Researcher: The target is PurS, a subunit of phosphoribosylformylglycinamidine synthase from Ignavibacteriota.

Target sequence: MFKAEVNVMLRAAILDVQGKTVENALRSLGYGGAGHVRIGKHITLEIDAANAEEATAIAYEIAEKVLSNPVMEDFTVTVMEMQDAEEV

Starting nanobody, numbered sequentially along the chain: QVQLQESGGGLVQAGGSLTLSCAVSGLTSSIAGVGWFRQAPGKEREFVAAILWIVDRTYYTDSVKGRFTISRDNAKNTVFLQMNSLKPEDTAVYYCAAKGLNNLPRRVERWPYDYWGQGTQVTVSS

Backbone model:
């Protein structure tokens, strides 16, 4: 069993409306030296696979086809093997 | 640990062909894909082509599409770059690079490749 972490962000050329709203709020609150805010999605899921290569292939396909918009968004994928639950 | 060894570079006349090889050894079950990069004197290293191991896909930079073909021999863990219709502008040191299974962005040409070969010189004379 593997855990996949997928981070999805708007492409740099796309206006990040949520990020702009946060930037404006930061300015209003006295943090005018902070800006260029980008907001994304951190997605986790579990994958039943025989090995890390297979889990990565499944996670990459899911990130590409399901979790992100190919026109507007970029992503990154990382998987790790899950250990069994701790004993009692 | 993955190790890469390029071979097949050399001198060739314009319009000619050359095949580069990249032997991949070590923990090859942990590789998401292999790419070829090149660096001409005084220029930055640039992406040429990639073949993914996790999905059945190949990628090429625009200047080599239709002339270069990347392929893989699974039995020998070897990646090939067949270069046809070579031009003087293709003169460079060619590097193969491999990417592990973590931190995989959408754009393969921008993957943070983890393992690099020593390079092989390709010279195309007019």
């Amino acid at each position: 069993m593997f855990k996949a972490e997928v981070n999805v962000m708007l492409r740099a050329a796309i206006l990040d409306v949520q990020g702009k709203t946060v930037e404006n709020a930061l300015r209003s609150l006295g943090y005018g030296g902070a800006g260029h805010v980008r907001i994304g999605k951190h997605i986790t899921l579990e994958i039943d696979a025989a090995n890390a290569e297979e889990a990565t292939a499944i996670a990459y396909e899911i990130a590409e086809k399901v979790l992100s918009n190919p026109v507007m968004e970029d992503f990154t994928v990382t998987v790790m093997e899950m250990q069994d639950a701790e004993e009692v | 640990q993955v190790q890469l060894q390029e071979s097949g570079g050399g001198l060739v006349q314009a319009g000619g062909s050359l095949t580069l090889s990249c032997a991949v050894s070590g923990l090859t079950s942990s590789i998401a894909g292999v790419g070829w990069f090149r660096q001409a004197p005084g220029k930055e290293r640039e992406f040429v082509a990639a073949i993914l191991w996790i999905v059945d896909r190949t990628y090429y930079t625009d200047s080599v599409k239709g002339r270069f073909t990347i392929s893989r021999d699974n039995a020998k863990n070897t990646v090939f770059l067949q270069m046809n219709s070579l031009k003087p502008e293709d003169t460079a040191v060619y590097y193969c690079a491999a990417k592990g299974l973590n931190n995989l962005p959408r754009r393969v040409e921008r993957w943070p490749y983890d393992y690099w070969g020593q390079g092989t010189q390709v010279t195309v004379s007019s």

Modeller: All structures and binding changes here are computed predictions, not lab measurements.

Researcher: What do I54F in the nanobody's CDR2 and W111I in CDR3 do together?

Modeller: The modelled interaction gets weaker. I54 rests against T56, A57 and Y60 on a target helix, and W111 also leans on Y60. The variant cannot be placed reliably. Added bulk at 54 or the lost ring at 111 could be responsible.

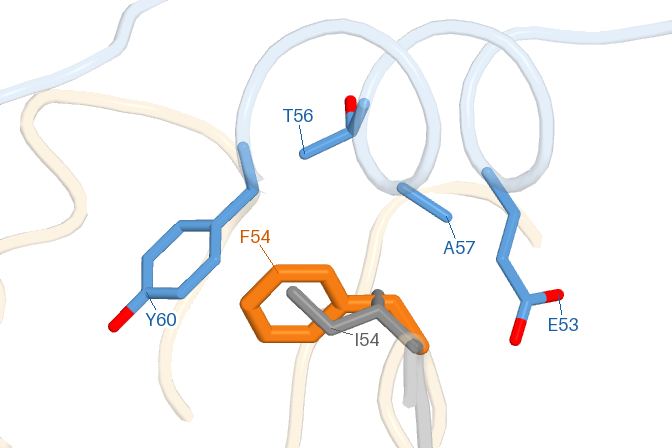
I54F beside target E53, T56, A57 and Y60, with the old side chain gray, the new one orange and the target's residues blue. Dashes in these pictures mark polar contacts in a single prediction; the description keeps to bonds found in a majority of the models.

Researcher: And I31R in CDR1 with R106W in CDR3?

Modeller: Predicted affinity is far lower, and the pose is uncertain. I31 only grazes target E53, but R106 lies against target P70 and F75 and hydrogen-bonds to S68 and the E73 backbone. Its own backbone bonds to Y60 and F75. Tryptophan probably cannot reproduce that network, though I31R may contribute.

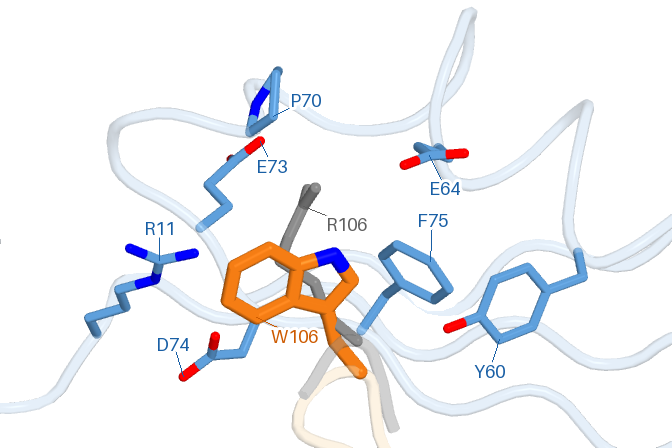
R106W with target R11, Y60, E64, P70, E73, D74 and F75.

Researcher: What about S29A in CDR1?

Modeller: The prediction is essentially unchanged. Either side chain just brushes target E53, so the hydroxyl seems dispensable. Binder R57 also comes near the like-charged target K65. The starting design remains the running best.

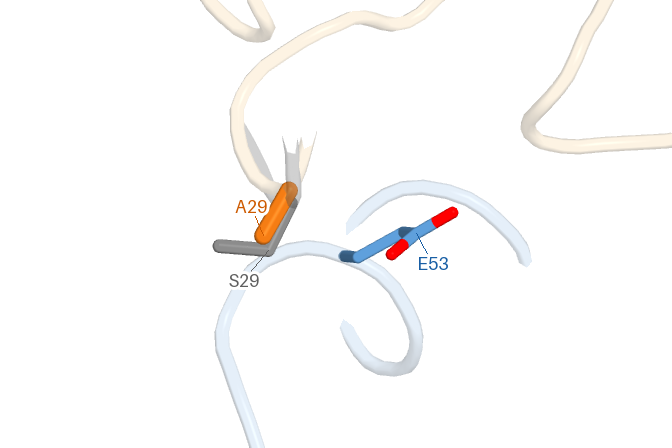
S29A with target E53.

Researcher: How does L101V in CDR3 fare?

Modeller: It comes out behind in the prediction. L101 covers target A52, E53 and T56, whereas valine yields no dependable pose. The shorter side chain may not reach that patch.

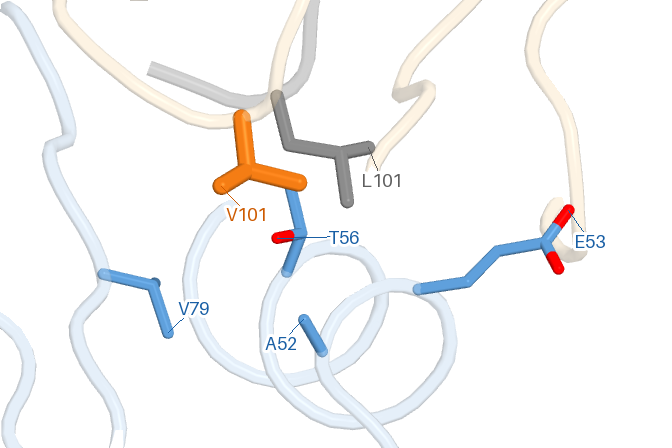
L101V with target A52, E53, T56 and V79.

Researcher: And R106T alone?

Modeller: The predicted effect is negative, with no trustworthy placement. Threonine likely lacks the length and the many hydrogen-bond donors that let arginine engage target S68, P70 and E73.

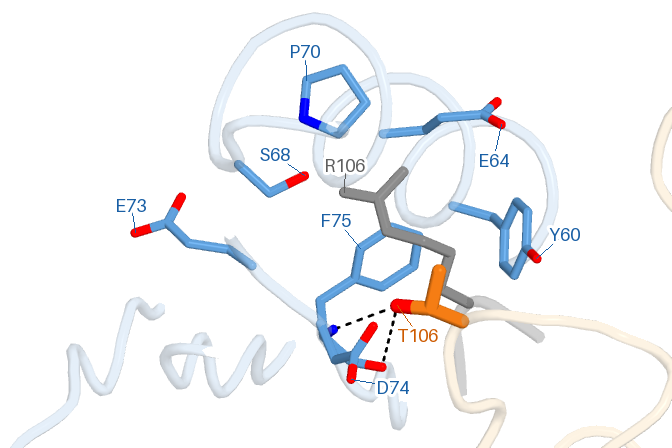
R106T with target Y60, E64, S68, P70, E73, D74 and F75.

Researcher: What about L101K with R107K, both in CDR3?

Modeller: That variant is far inferior by the score, and its pose is unresolved. Lysine puts a charge where L101 makes nonpolar contact with the helix. At 107 it keeps the positive charge that sits near target R11. I suspect 101, but the pair cannot be separated.

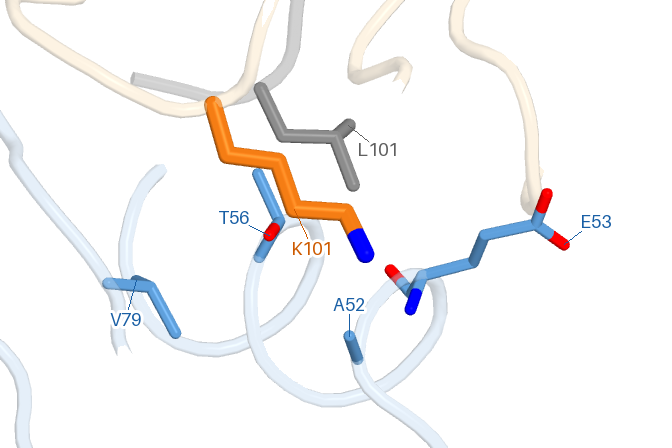
L101K with target A52, E53, T56 and V79.

Researcher: What does V55N in CDR2 do?

Modeller: The modelled interaction gets stronger, making this the running best. V55 has no lasting target contact, and asparagine only skims target Y60. A polar group may suit this edge of the interface, but so light a contact explains little.

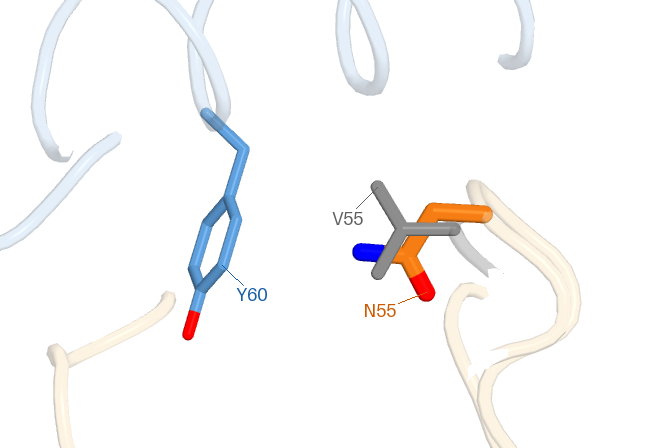
V55N with target Y60.

Researcher: And adding L52N, also in CDR2?

Modeller: Predicted affinity is lower, so L52 stays. Leucine has no regular contact with the target, while asparagine hydrogen-bonds to target Y60. The new bond does not account for the decline.

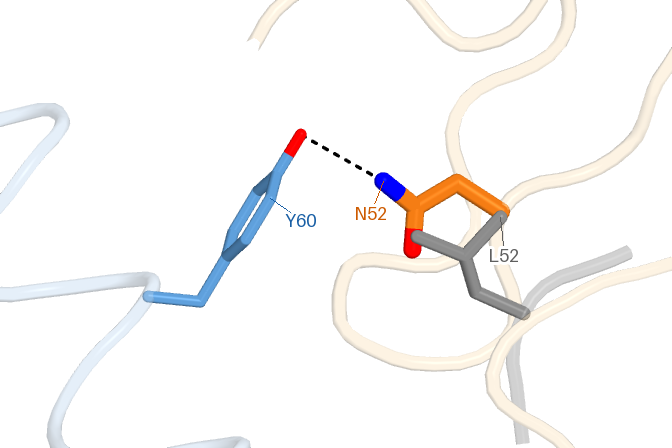
L52N with target Y60.

Researcher: How about G100L with P105S in CDR3?

Modeller: The pair comes out ahead in the prediction and joins V55N in the running best. Neither residue at 100 keeps contact with the target. S105 retains proline's backbone bond to target Y60 but leaves T76, and binder R106 loses its backbone bonds to Y60 and F75. The contacts don't explain the gain, which might reflect altered loop flexibility.

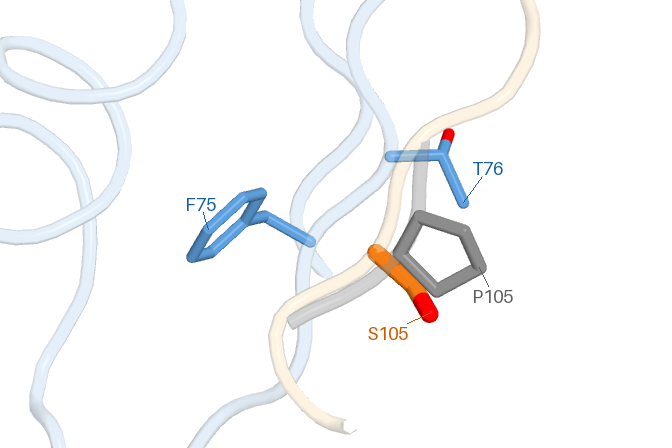
P105S with target F75 and T76.

Researcher: What follows from S105T with R106S?

Modeller: The predicted effect is strongly negative. T105 adds contact with target T76, and S106 hydrogen-bonds to D74 and F75 on the target strand. However, arginine's contacts with S68, P70 and E73 vanish. Binder I54 and L101 also lose some helix contact, and N103 loses its backbone bond to target V77. The new bonds apparently cannot compensate.

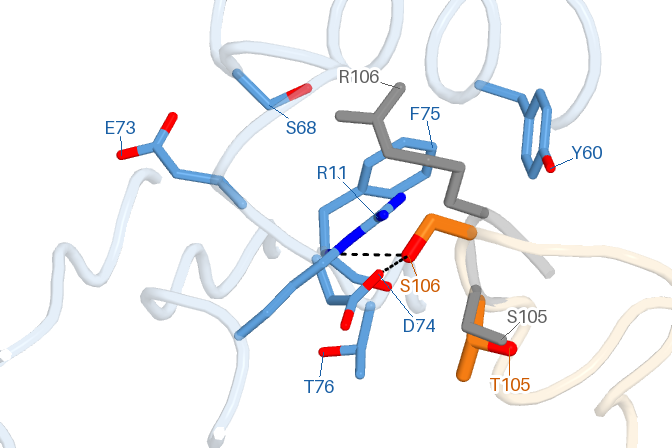
R106S and S105T with target R11, Y60, S68, E73, D74, F75 and T76.

Researcher: And L104F in CDR3?

Modeller: The modelled interaction gets much weaker. L104 sits against target Y60 while its backbone pairs with V77, linking helix and strand. Phenylalanine leaves the pose in doubt, perhaps because its ring does not fit that space.

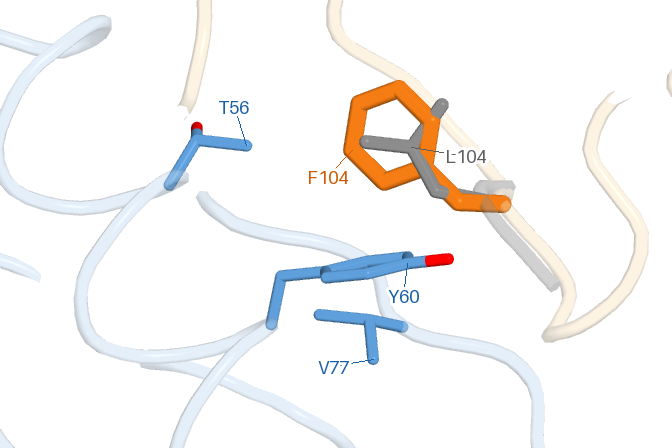
L104F with target T56, Y60 and V77.

Researcher: What about I54L?

Modeller: It is inferior by the score. Leucine keeps target T56 and A57 but loses Y60. Since the two side chains are the same size, isoleucine's branching pattern seems to matter.

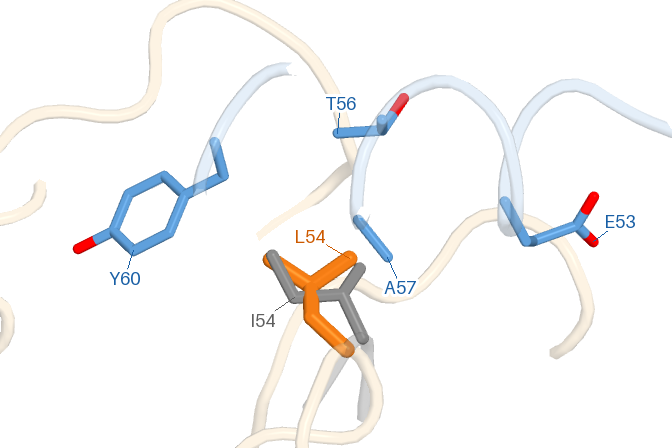
I54L with target E53, T56, A57 and Y60.

Researcher: And I54V with L104A?

Modeller: Predicted affinity is much lower, and no convincing complex emerges. Both mutations trim side chains that touch target Y60, plausibly leaving the helix poorly covered. Their separate shares are unknown.

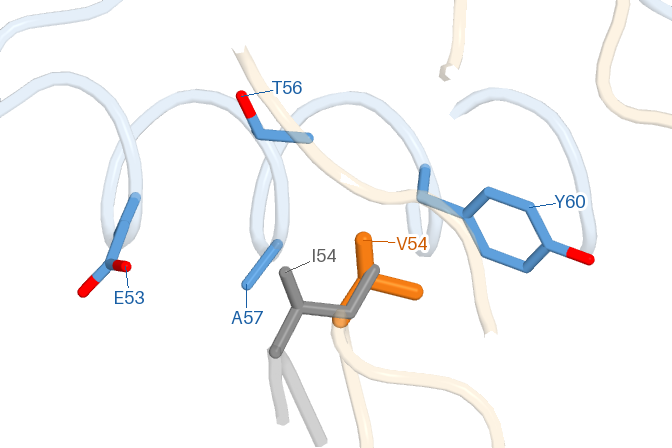
I54V with target E53, T56, A57 and Y60.

Researcher: How does S105T do with V108T, also in CDR3?

Modeller: This variant comes out behind in the prediction. T105 adds contact with target T76, T108 grazes Y60 as valine does, and binder N103 gains a hydrogen bond to target T78. Nothing in those contacts explains the loss.

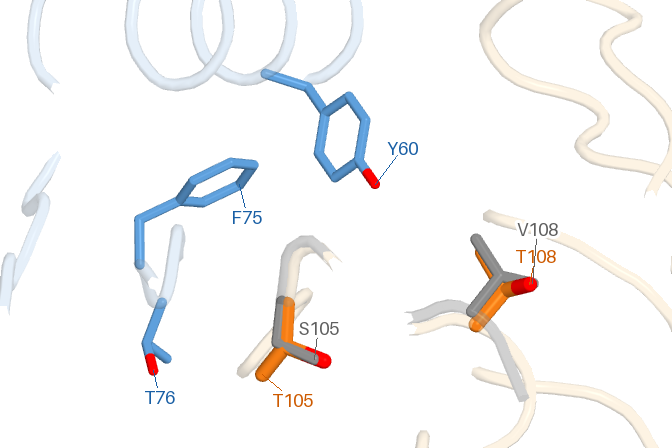
S105T and V108T with target Y60, F75 and T76.

Researcher: What about L52N with V108P?

Modeller: The predicted effect is positive, and both enter the running best. N52 hydrogen-bonds to target Y60, while P108 gives up valine's faint touch there. Binder N55 gains a hydrogen bond to target E64. Along the helix, I54 trades T56 for E61 and L101 trades A52 for A57, while N103 loses its backbone bond to V77. L52N alone is unfavorable in the earlier background, so its value may depend on P108, L100 or S105. Proline could also bring the gain itself by stiffening the loop.

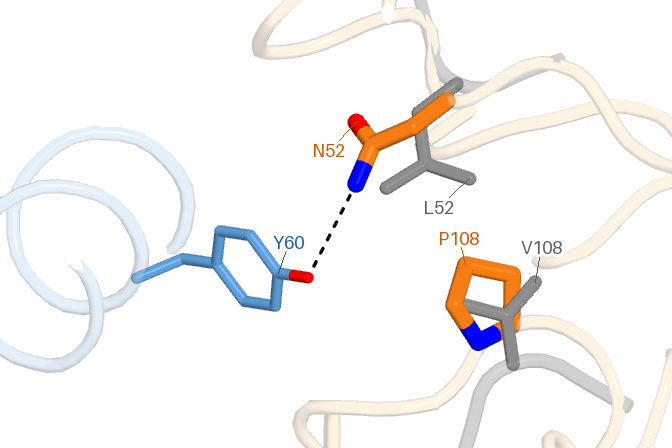
L52N and V108P with target Y60, the old binder laid onto the new pose.

Researcher: And N55R with N102L in CDR3?

Modeller: The modelled interaction gets far weaker, with no settled pose. The mutations replace N55, which bonds to target E64, and N102, which now lightly touches T56. Arginine could in principle pair with E64, but it may be too long here, or leucine may disturb CDR3.

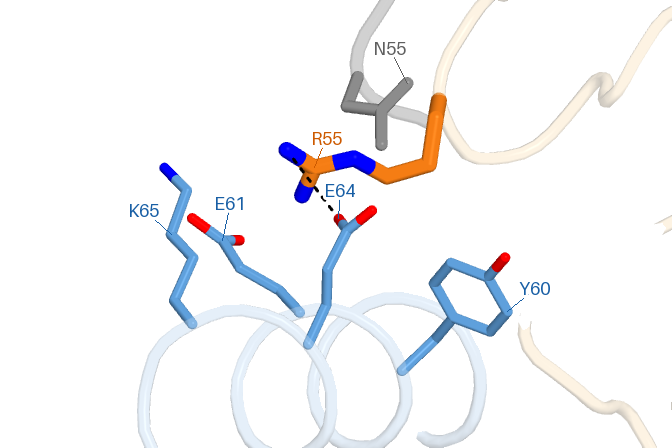
N55R with target Y60, E61, E64 and K65.

Researcher: What do S30Y in CDR1 and R106Y do?

Modeller: They come out far behind in the prediction, without a reliable placement. S30 hardly meets target E53, whereas R106 holds its full network in the running best, including the backbone bonds to Y60 and F75. Losing arginine is the likelier cause, though the added bulk at 30 could matter.

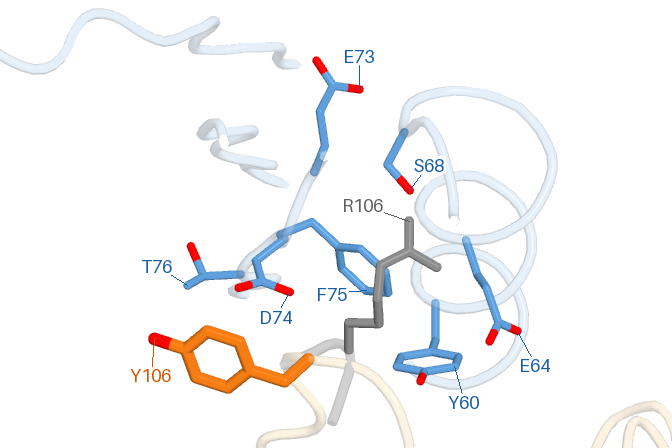
R106Y with target Y60, E64, S68, E73, D74, F75 and T76.

Researcher: How about L104I with R107N?

Modeller: Predicted affinity is sharply lower. I104 keeps leucine's contacts with target T56, Y60 and V77. R107, although near target R11, now forms a salt bridge with D74, and asparagine loses touch with the target. That points to the salt bridge, without excluding a poorer fit at 104.

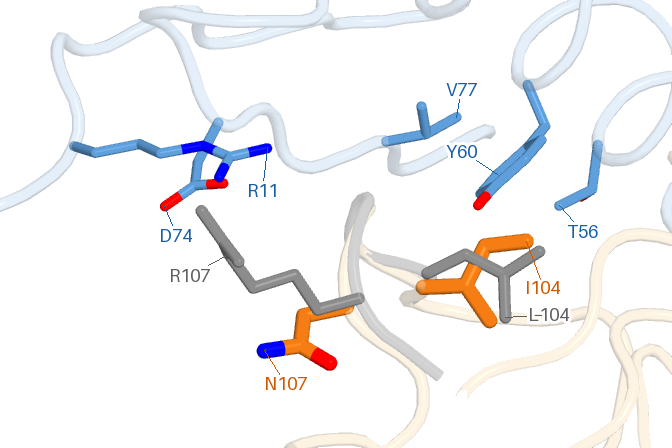
L104I and R107N with target R11, T56, Y60, D74 and V77.

Researcher: And L101N with R106F?

Modeller: The variant is greatly inferior by the score, and its pose is indeterminate. Asparagine makes 101 shorter and polar where leucine covers target E53, T56 and A57. Phenylalanine cannot form arginine's side-chain hydrogen bonds. Either could be damaging.

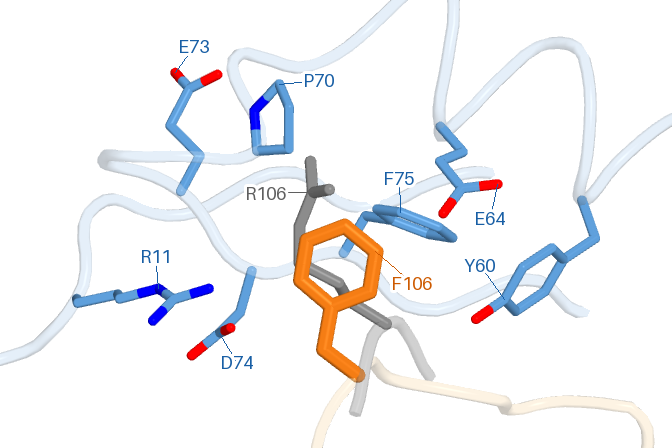
R106F with target R11, Y60, E64, P70, E73, D74 and F75.

Researcher: Which design is best overall?

Modeller: The one carrying L52N, V55N, G100L, P105S and V108P. It is far superior to the start by the score, and its interface is predicted with confidence.

Final sequence: QVQLQESGGGLVQAGGSLTLSCAVSGLTSSIAGVGWFRQAPGKEREFVAAINWINDRTYYTDSVKGRFTISRDNAKNTVFLQMNSLKPEDTAVYYCAAKLLNNLSRRPERWPYDYWGQGTQVTVSS

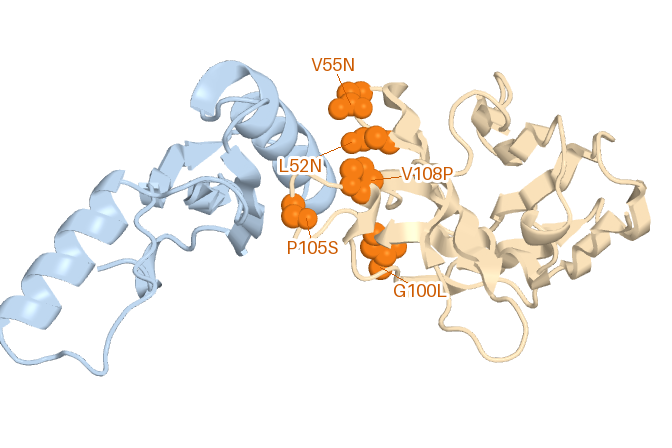
The whole final complex, with the target pale blue, the binder pale orange and side chains that differ from the start as orange spheres.

Researcher: What does this target want from a binder?

Modeller: The predictions favor nonpolar cover of the target helix around T56, A57 and Y60, supplied by binder I54, L101, L104 and W111. Shape seems important, since leucine at 54, valine at 101 and phenylalanine at 104 each lower predicted affinity.

They also favor backbone pairing of binder L104 and R106 with target V77 and F75, and arginine at 106 reaching S68, P70 and E73. Every variant replacing that arginine falls behind. Around this core, binder R57 and R107 form salt bridges with target E64 and D74, and the small polar N55 bonds to E64. N52 bonds to Y60, but is favored only in the design that also carries L100, S105 and P108.

The modelled gains come from changing peripheral positions and CDR3 residues beside the main contacts. The predictions argue against resizing the nonpolar core, replacing R106, or assuming that an extra hydrogen bond makes a better design.